Interviewer: Which surface does this minibinder cover?

Designer: A largely helical face of CysQ, a 3'(2'),5'-bisphosphate nucleotidase from Rhodoplanes, where alanines, leucines and a tryptophan are bordered by polar residues and loops. All structures and binding changes here are computed, not measured.

Interviewer: The target sequence is MFAGAVVAGPPRLVERFAAEASGVVPVPKVHSLALRIARVAHGRIHVAFASKDSHDWDLAAADLLVHEAAGTLTTVAGETIRYNRPVPRHEALVAADPMRNRAAREIVTRLARTSR

The 73-residue binder, our initial parent sequence, is LRAAIRQHANVIRNAPERGYNPPESVVDDLVADYEAAGRSPRLLGILLGLRAIHRAIMRGDLAEAERLVEQSP

The predicted pose of the binder on its target:
Amino acid sequence: MFAGAVVAGPPRLVERFAAEASGVVPVPKVHSLALRIARVAHGRIHVAFASKDSHDWDLAAADLLVHEAAGTLTTVAGETIRYNRPVPRHEALVAADPMRNRAAREIVTRLARTSR
Amino acid sequence: LRAAIRQHANVIRNAPERGYNPPESVVDDLVADYEAAGRSPRLLGILLGLRAIHRAIMRGDLAEAERLVEQSP
């Protein structure tokens, strides 16, 4: 599923993810969350993770691009992003094609359980 | 697509009423990245539209922002 896949996100999460997903290619820091997610849409990144507390304006343009490229941006639970609510902050997120999004969310959920 | 572009425009327009100032650099940086990548001319075109809408809203030209949304694909 993830052999040769380029993965970006918080370094500790990417390290733990790579231990579970054989053959991933971690990339160096991407300083902007919007850039990280938007690079999924043009194919330079296959899976992007985001920690919680991103804002609507950090996400809305990149989310649009990912969906236009037949990918998806969701919470770890698999929910799509809702915008224009009174508190414009969001939970931890995954951007990828739909198959990798689902598989990556399953791994991250398992990692969260083993950390408890 | 046009509905999602309008959603983005609403995110930008609504943020000041809630005490936030969305930086233009978010979309500017995406445009620069997509220009450098050279892979996705359709997506770059969409990004250029989003940038124009964001800039119009920030300068208070809401009529132009609406025109740009209506002209989107």

How does mutating the binder with Ala4→Met + Tyr20→Thr alter recognition?

Designer: Predicted recognition worsens. Met4 reaches more target residues, but loop residue Thr20, despite hydrogen bonding to target Trp57, loses the tyrosine's packing on His55 and Pro88.

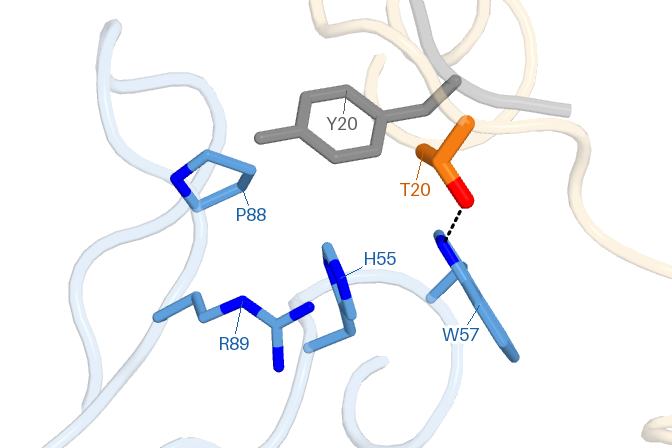
Tyr20→Thr near target His55, Trp57 and Pro88, with the old side chain gray, the new orange and the target blue. The close-ups each come from a single predicted structure, whose polar contacts are dashed; the text goes by what most predictions agree on, which may be fewer bonds.

Interviewer: With Val11→Asn + Ile12→Val + Leu30→Met, would binding get stronger?

Designer: No, it is predicted to weaken greatly. Val11, in the first helix, packs on target Asp56, Trp57 and Tyr83; polar asparagine keeps only Tyr83 of these, probably a poor trade. Val12 makes no steady contact, and Met30 exchanges target Ala34 for Ala62.

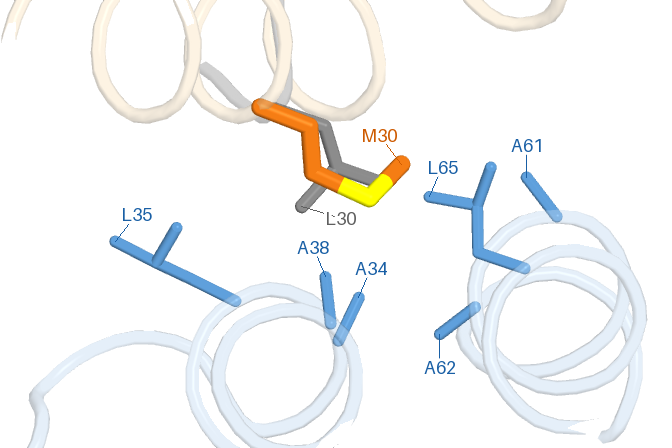
Leu30→Met near target Ala34, Leu35, Ala38 and Ala62.

Interviewer: Does Ile5→Thr + Leu47→Met make a weaker binder?

Designer: Yes, far weaker in the model. Position 5 still only grazes target Leu64, and position 47 still rests on Leu65. Binder Arg18 and Tyr20 lose some contacts, but little explains so large a drop.

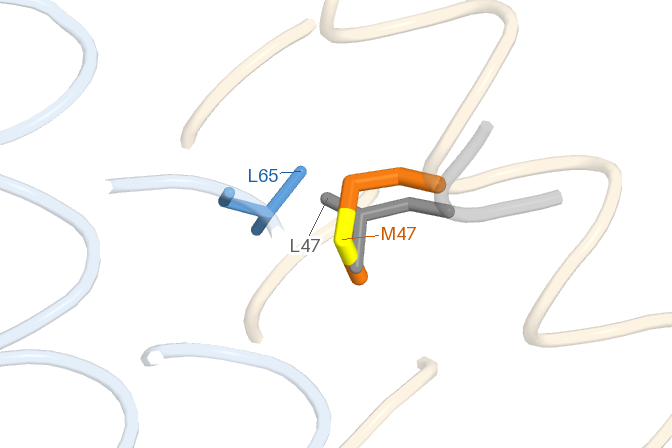
Leu47→Met beside target Leu65.

Interviewer: Is Asn10→Tyr + Asn14→Gln + Arg18→Asn an improvement?

Designer: No, a predicted regression. Tyr10 gains packing on target Asn84, but positions 14 and 18 lose their hydrogen bonds to Asn84 and Arg85. Asparagine at 18 is probably too short to reach that loop's backbone.

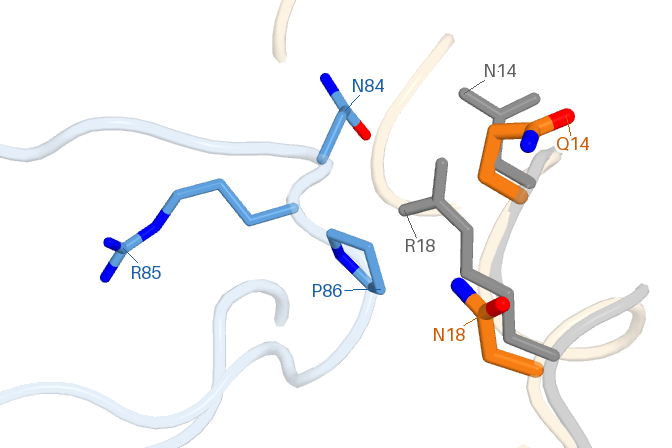
Arg18→Asn + Asn14→Gln near target Asn84, Arg85 and Pro86.

Interviewer: How does Arg18→Glu + Arg42→Lys + Ile46→Val affect recognition?

Designer: Computed recognition worsens sharply. Glu18 loses the target loop, and Lys42 drops arginine's salt bridge and backbone hydrogen bond to target Glu68. Val46 gains packing on Leu65, apparently too little to compensate.

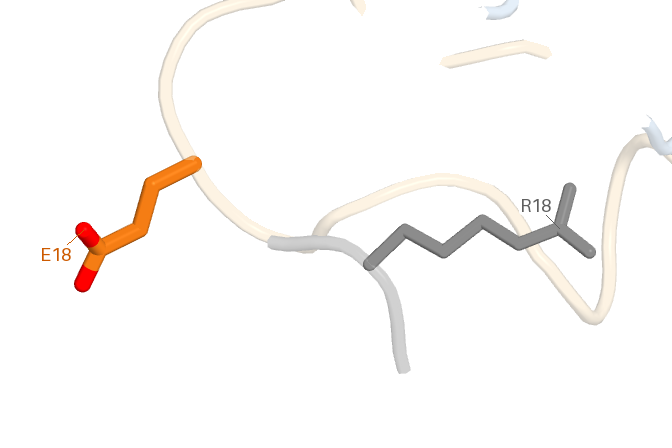
Arg18→Glu, with the old binder laid onto the new pose and no target residue close enough to draw.

Interviewer: Would Asn10→Ile + Leu30→Ile + Leu50→Phe strengthen binding?

Designer: No, the model expects weakening. Ile10 packs on target Asn84, but Ile30 loses Leu35 and Phe50 loses Leu64. Shape may matter here as much as hydrophobicity.

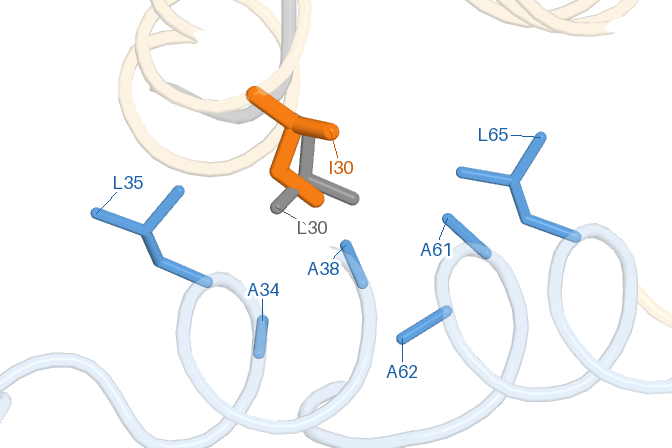
Leu30→Ile near target Ala34, Leu35 and Ala38.

Interviewer: Does Arg39→Gln + Leu47→Tyr weaken it?

Designer: Yes, predicted binding is much weaker. Binder Gln39 loses a backbone hydrogen bond to target His42 and packing on Arg44, outweighing any relief from separating two positive charges if this mutation is responsible. Alternatively, Tyr47 may be too bulky against target Leu65.

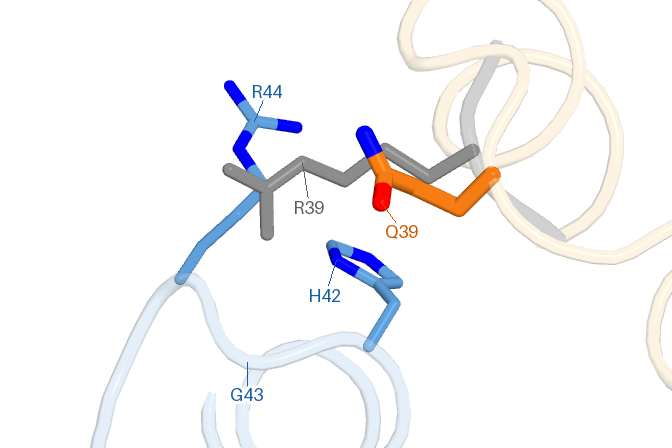
Arg39→Gln near target His42, Gly43 and Arg44.

Interviewer: Does Asp33→Glu + Tyr34→Trp represent an improvement?

Designer: No, predicted binding is about the same. In the second helix, longer Glu33 adds a salt bridge to target Arg44. Trp34 adds packing on Ala41 but loses tyrosine's backbone hydrogen bonds to Ala38 and His42. These may cancel out.

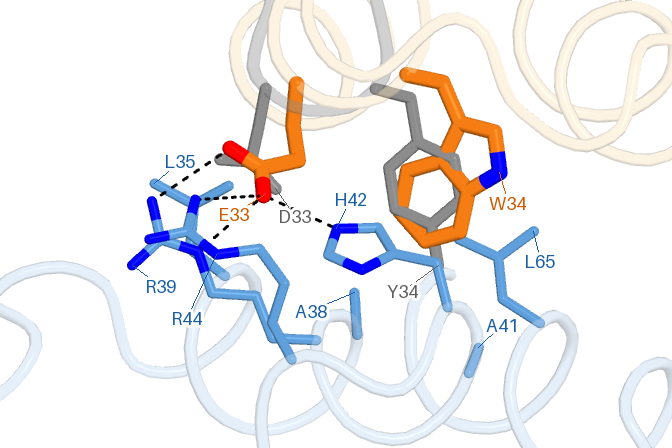
Asp33→Glu + Tyr34→Trp near target Ala38, Arg39, Ala41, His42 and Arg44.

Interviewer: What does His8→Phe + Val26→Ile do to recognition?

Designer: Predicted recognition improves. Phe8 covers target Ala60 and Ala61 as histidine does, but a nonpolar ring plausibly suits their methyl groups better. Larger Ile26 packs on Trp57, which valine only brushes. Either could be responsible, and both enter the parent sequence.

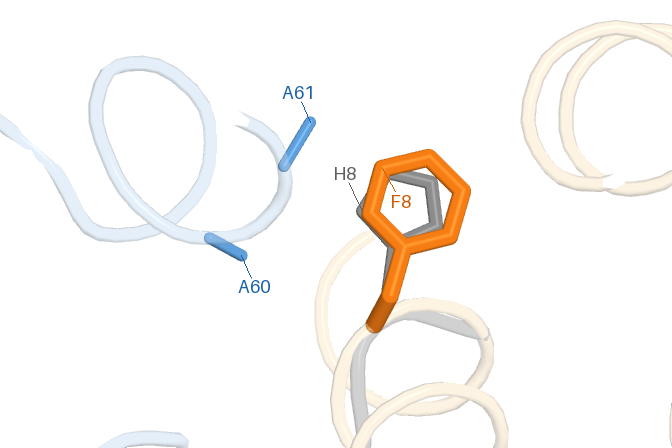
His8→Phe beside target Ala60 and Ala61.

Interviewer: If that parent carried Asn10→Asp + Glu64→Arg, would it bind more strongly?

Designer: No, modelled binding stays about level. Asp10 only skims target Asn84, as asparagine does, and binder position 64 has no steady contact with either charge. The parent sequence stays.

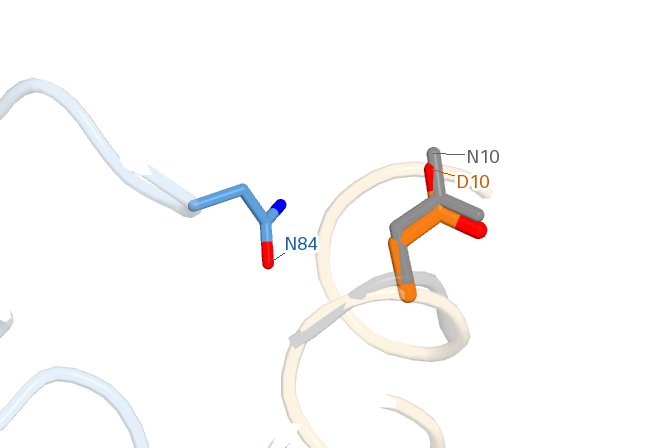
Asn10→Asp beside target Asn84.

Interviewer: Does Asn10→Asp + Pro16→Lys + Ala37→Ser make it weaker?

Designer: No, stronger by prediction, so all three join the parent sequence. Their own contacts explain little: Asp10 remains marginal, position 16 stays off the target, and position 37 still meets target His42. Elsewhere, binder Arg18 gains a backbone hydrogen bond to target Pro86, and Tyr20 regains Pro88. Removing proline might steady the first helix, but that is untested alone.

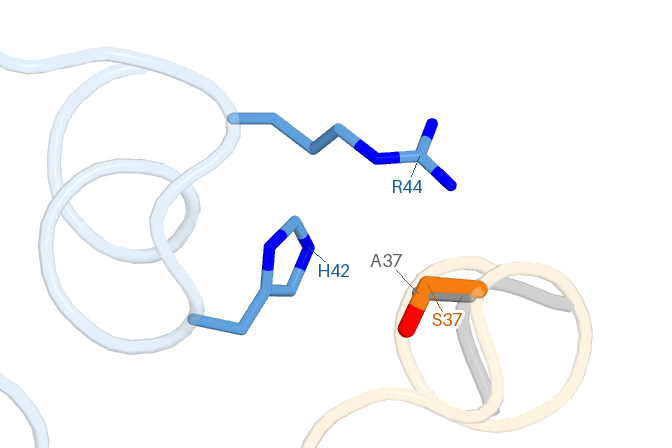
Ala37→Ser near target His42 and Arg44.

Interviewer: Is Phe8→Trp + Tyr34→Phe an improvement?

Designer: No, a computed regression. Trp8 finds nothing beyond the same two alanines. Phe34 keeps its packing but, lacking the hydroxyl, loses the hydrogen bonds to target Ala38 and His42, a plausible cost.

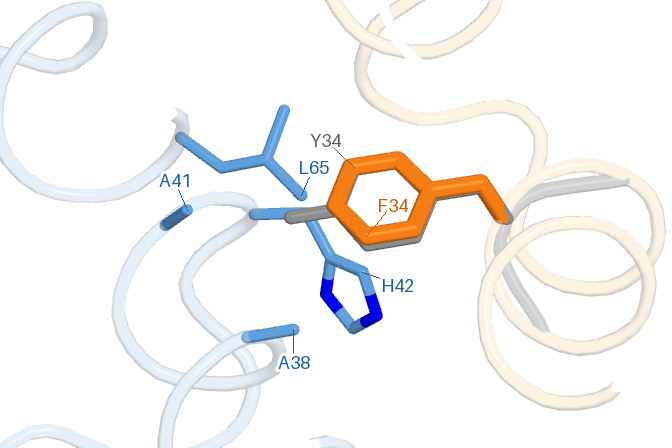
Tyr34→Phe near target Ala38, His42 and Leu65.

Interviewer: How does Ile26→Met + Asp29→Trp + Leu30→Ile change recognition?

Designer: It worsens in the prediction. Met26 adds target Ala34 and Asp58, and Trp29 reaches Ser32, yet Ile30 again loses Leu35. Binder Tyr34 also loses contacts, so the additions may disturb the second helix's fit.

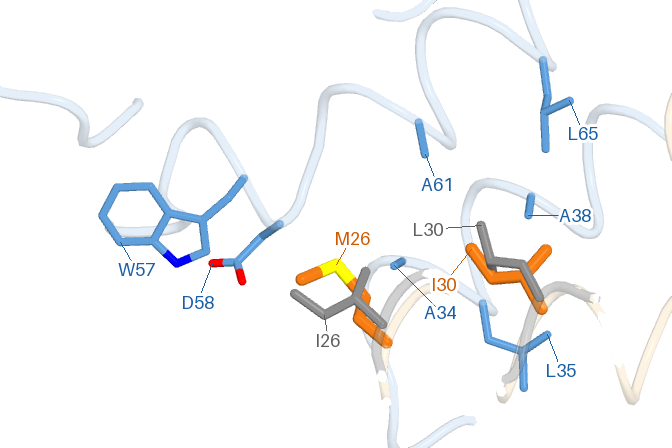
Leu30→Ile + Ile26→Met near target Ala34, Leu35, Trp57 and Asp58.

Interviewer: Would Ala4→Thr + Phe8→Tyr tighten binding?

Designer: No, it is expected to stay much the same. Thr4 still meets target Leu64, and Tyr8 still covers Ala60 and Ala61. Both added hydroxyls seem tolerated, but neither is kept.

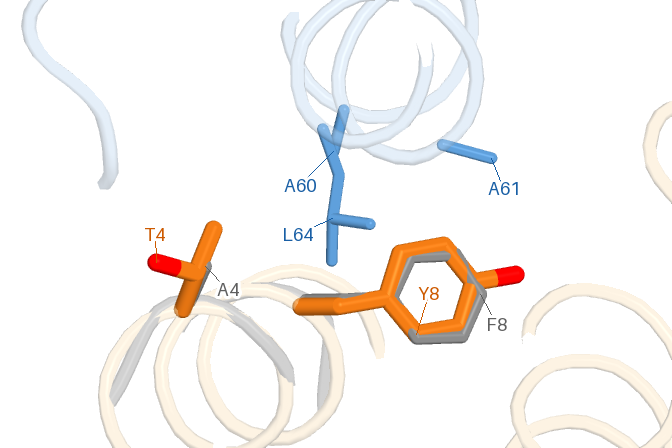
Phe8→Tyr + Ala4→Thr near target Ala60, Ala61 and Leu64.

Interviewer: Does Tyr34→Leu + Ile46→Ala + Leu47→Asn give a weaker binder?

Designer: Yes, far weaker as modelled. Leu34 loses both backbone hydrogen bonds and packing on target Ala38, while Ala46 falls out of reach. Asn47 sets a polar amide against target Leu65, probably a poor match.

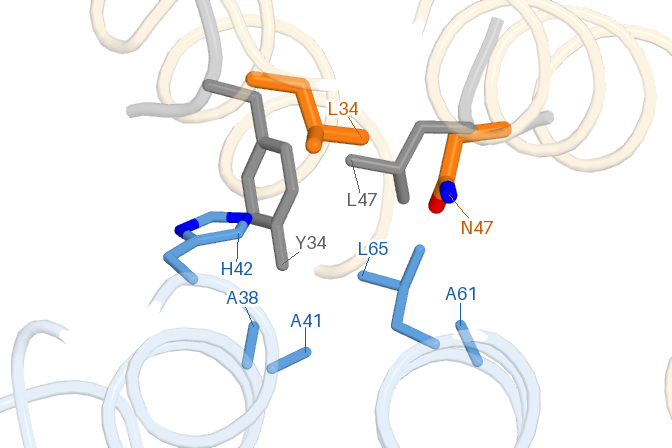
Tyr34→Leu + Leu47→Asn near target Ala38, His42 and Leu65.

Interviewer: Does Tyr34→Phe + Arg39→Lys + Leu50→Phe improve binding?

Designer: No, it is a large predicted regression. Phe34 and Lys39 both lose hydrogen bonds to target His42's backbone, and Lys39 leaves Arg44, so positive charge alone seems insufficient there. Phe50 keeps leucine's partners, target Ala61 and Leu64.

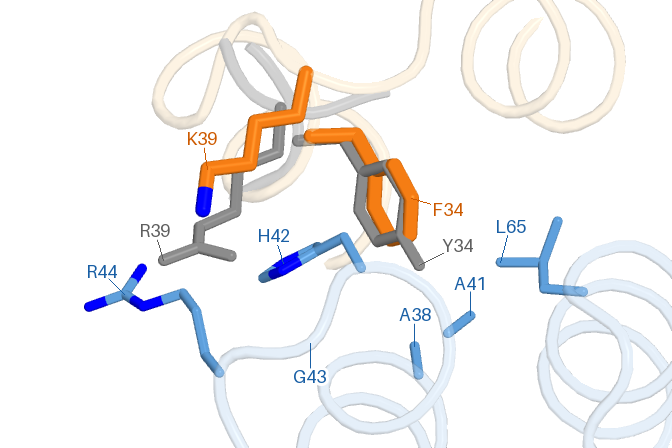
Tyr34→Phe + Arg39→Lys near target Ala38, His42 and Arg44.

Interviewer: How does Leu1→Tyr + Val11→Asn alter recognition?

Designer: Predicted recognition worsens greatly. Tyr1 loses target Leu64. Asn11 hydrogen bonds to target Asp56 and Asn84 but gives up packing on Asp56 and Ala60, while binder Asn14 loses its bond to Asn84. Both designs with Asn11 fall steeply, suggesting this spot prefers a nonpolar side chain.

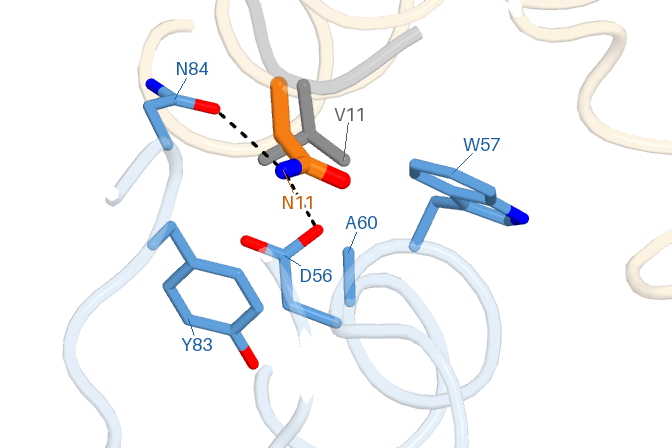
Val11→Asn near target Asp56, Trp57, Ala60, Tyr83 and Asn84.

Interviewer: Which design comes out best overall?

Designer: The one carrying His8→Phe + Asn10→Asp + Pro16→Lys + Val26→Ile + Ala37→Ser. It is predicted to bind far better than the start, with a confidently modelled interface.

Its sequence is LRAAIRQFADVIRNAKERGYNPPESIVDDLVADYEASGRSPRLLGILLGLRAIHRAIMRGDLAEAERLVEQSP

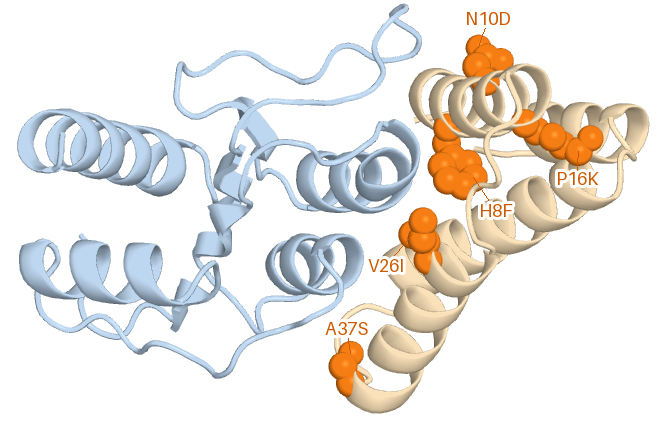
The final complex, with the target pale blue, the binder pale orange and side chains differing from the start as orange spheres.

Interviewer: What does this target want from a binder?

Designer: Mutations came in groups, so individual preferences are inferences. The predictions favor nonpolar coverage of the helices: binder Phe8 or Tyr8 over target Ala60 and Ala61, Val11 and Ile26 against Trp57, and leucines at 30, 47 and 50 against Leu35, Leu65 and Leu64 respectively. Binder Tyr20 spans target Trp57 and Pro88.

Around that patch, they favor polar groups with the reach to find partners: binder Asn14 and Arg18 at the target's Asn84 to Pro86 loop, Tyr34 and Arg39 at His42's backbone, an acid at 33 facing target Arg39, and Arg42 facing Glu68. They disfavor asparagine at 11 or 47, isoleucine at 30, phenylalanine or leucine at 34, and replacing the interface arginines, even with lysine.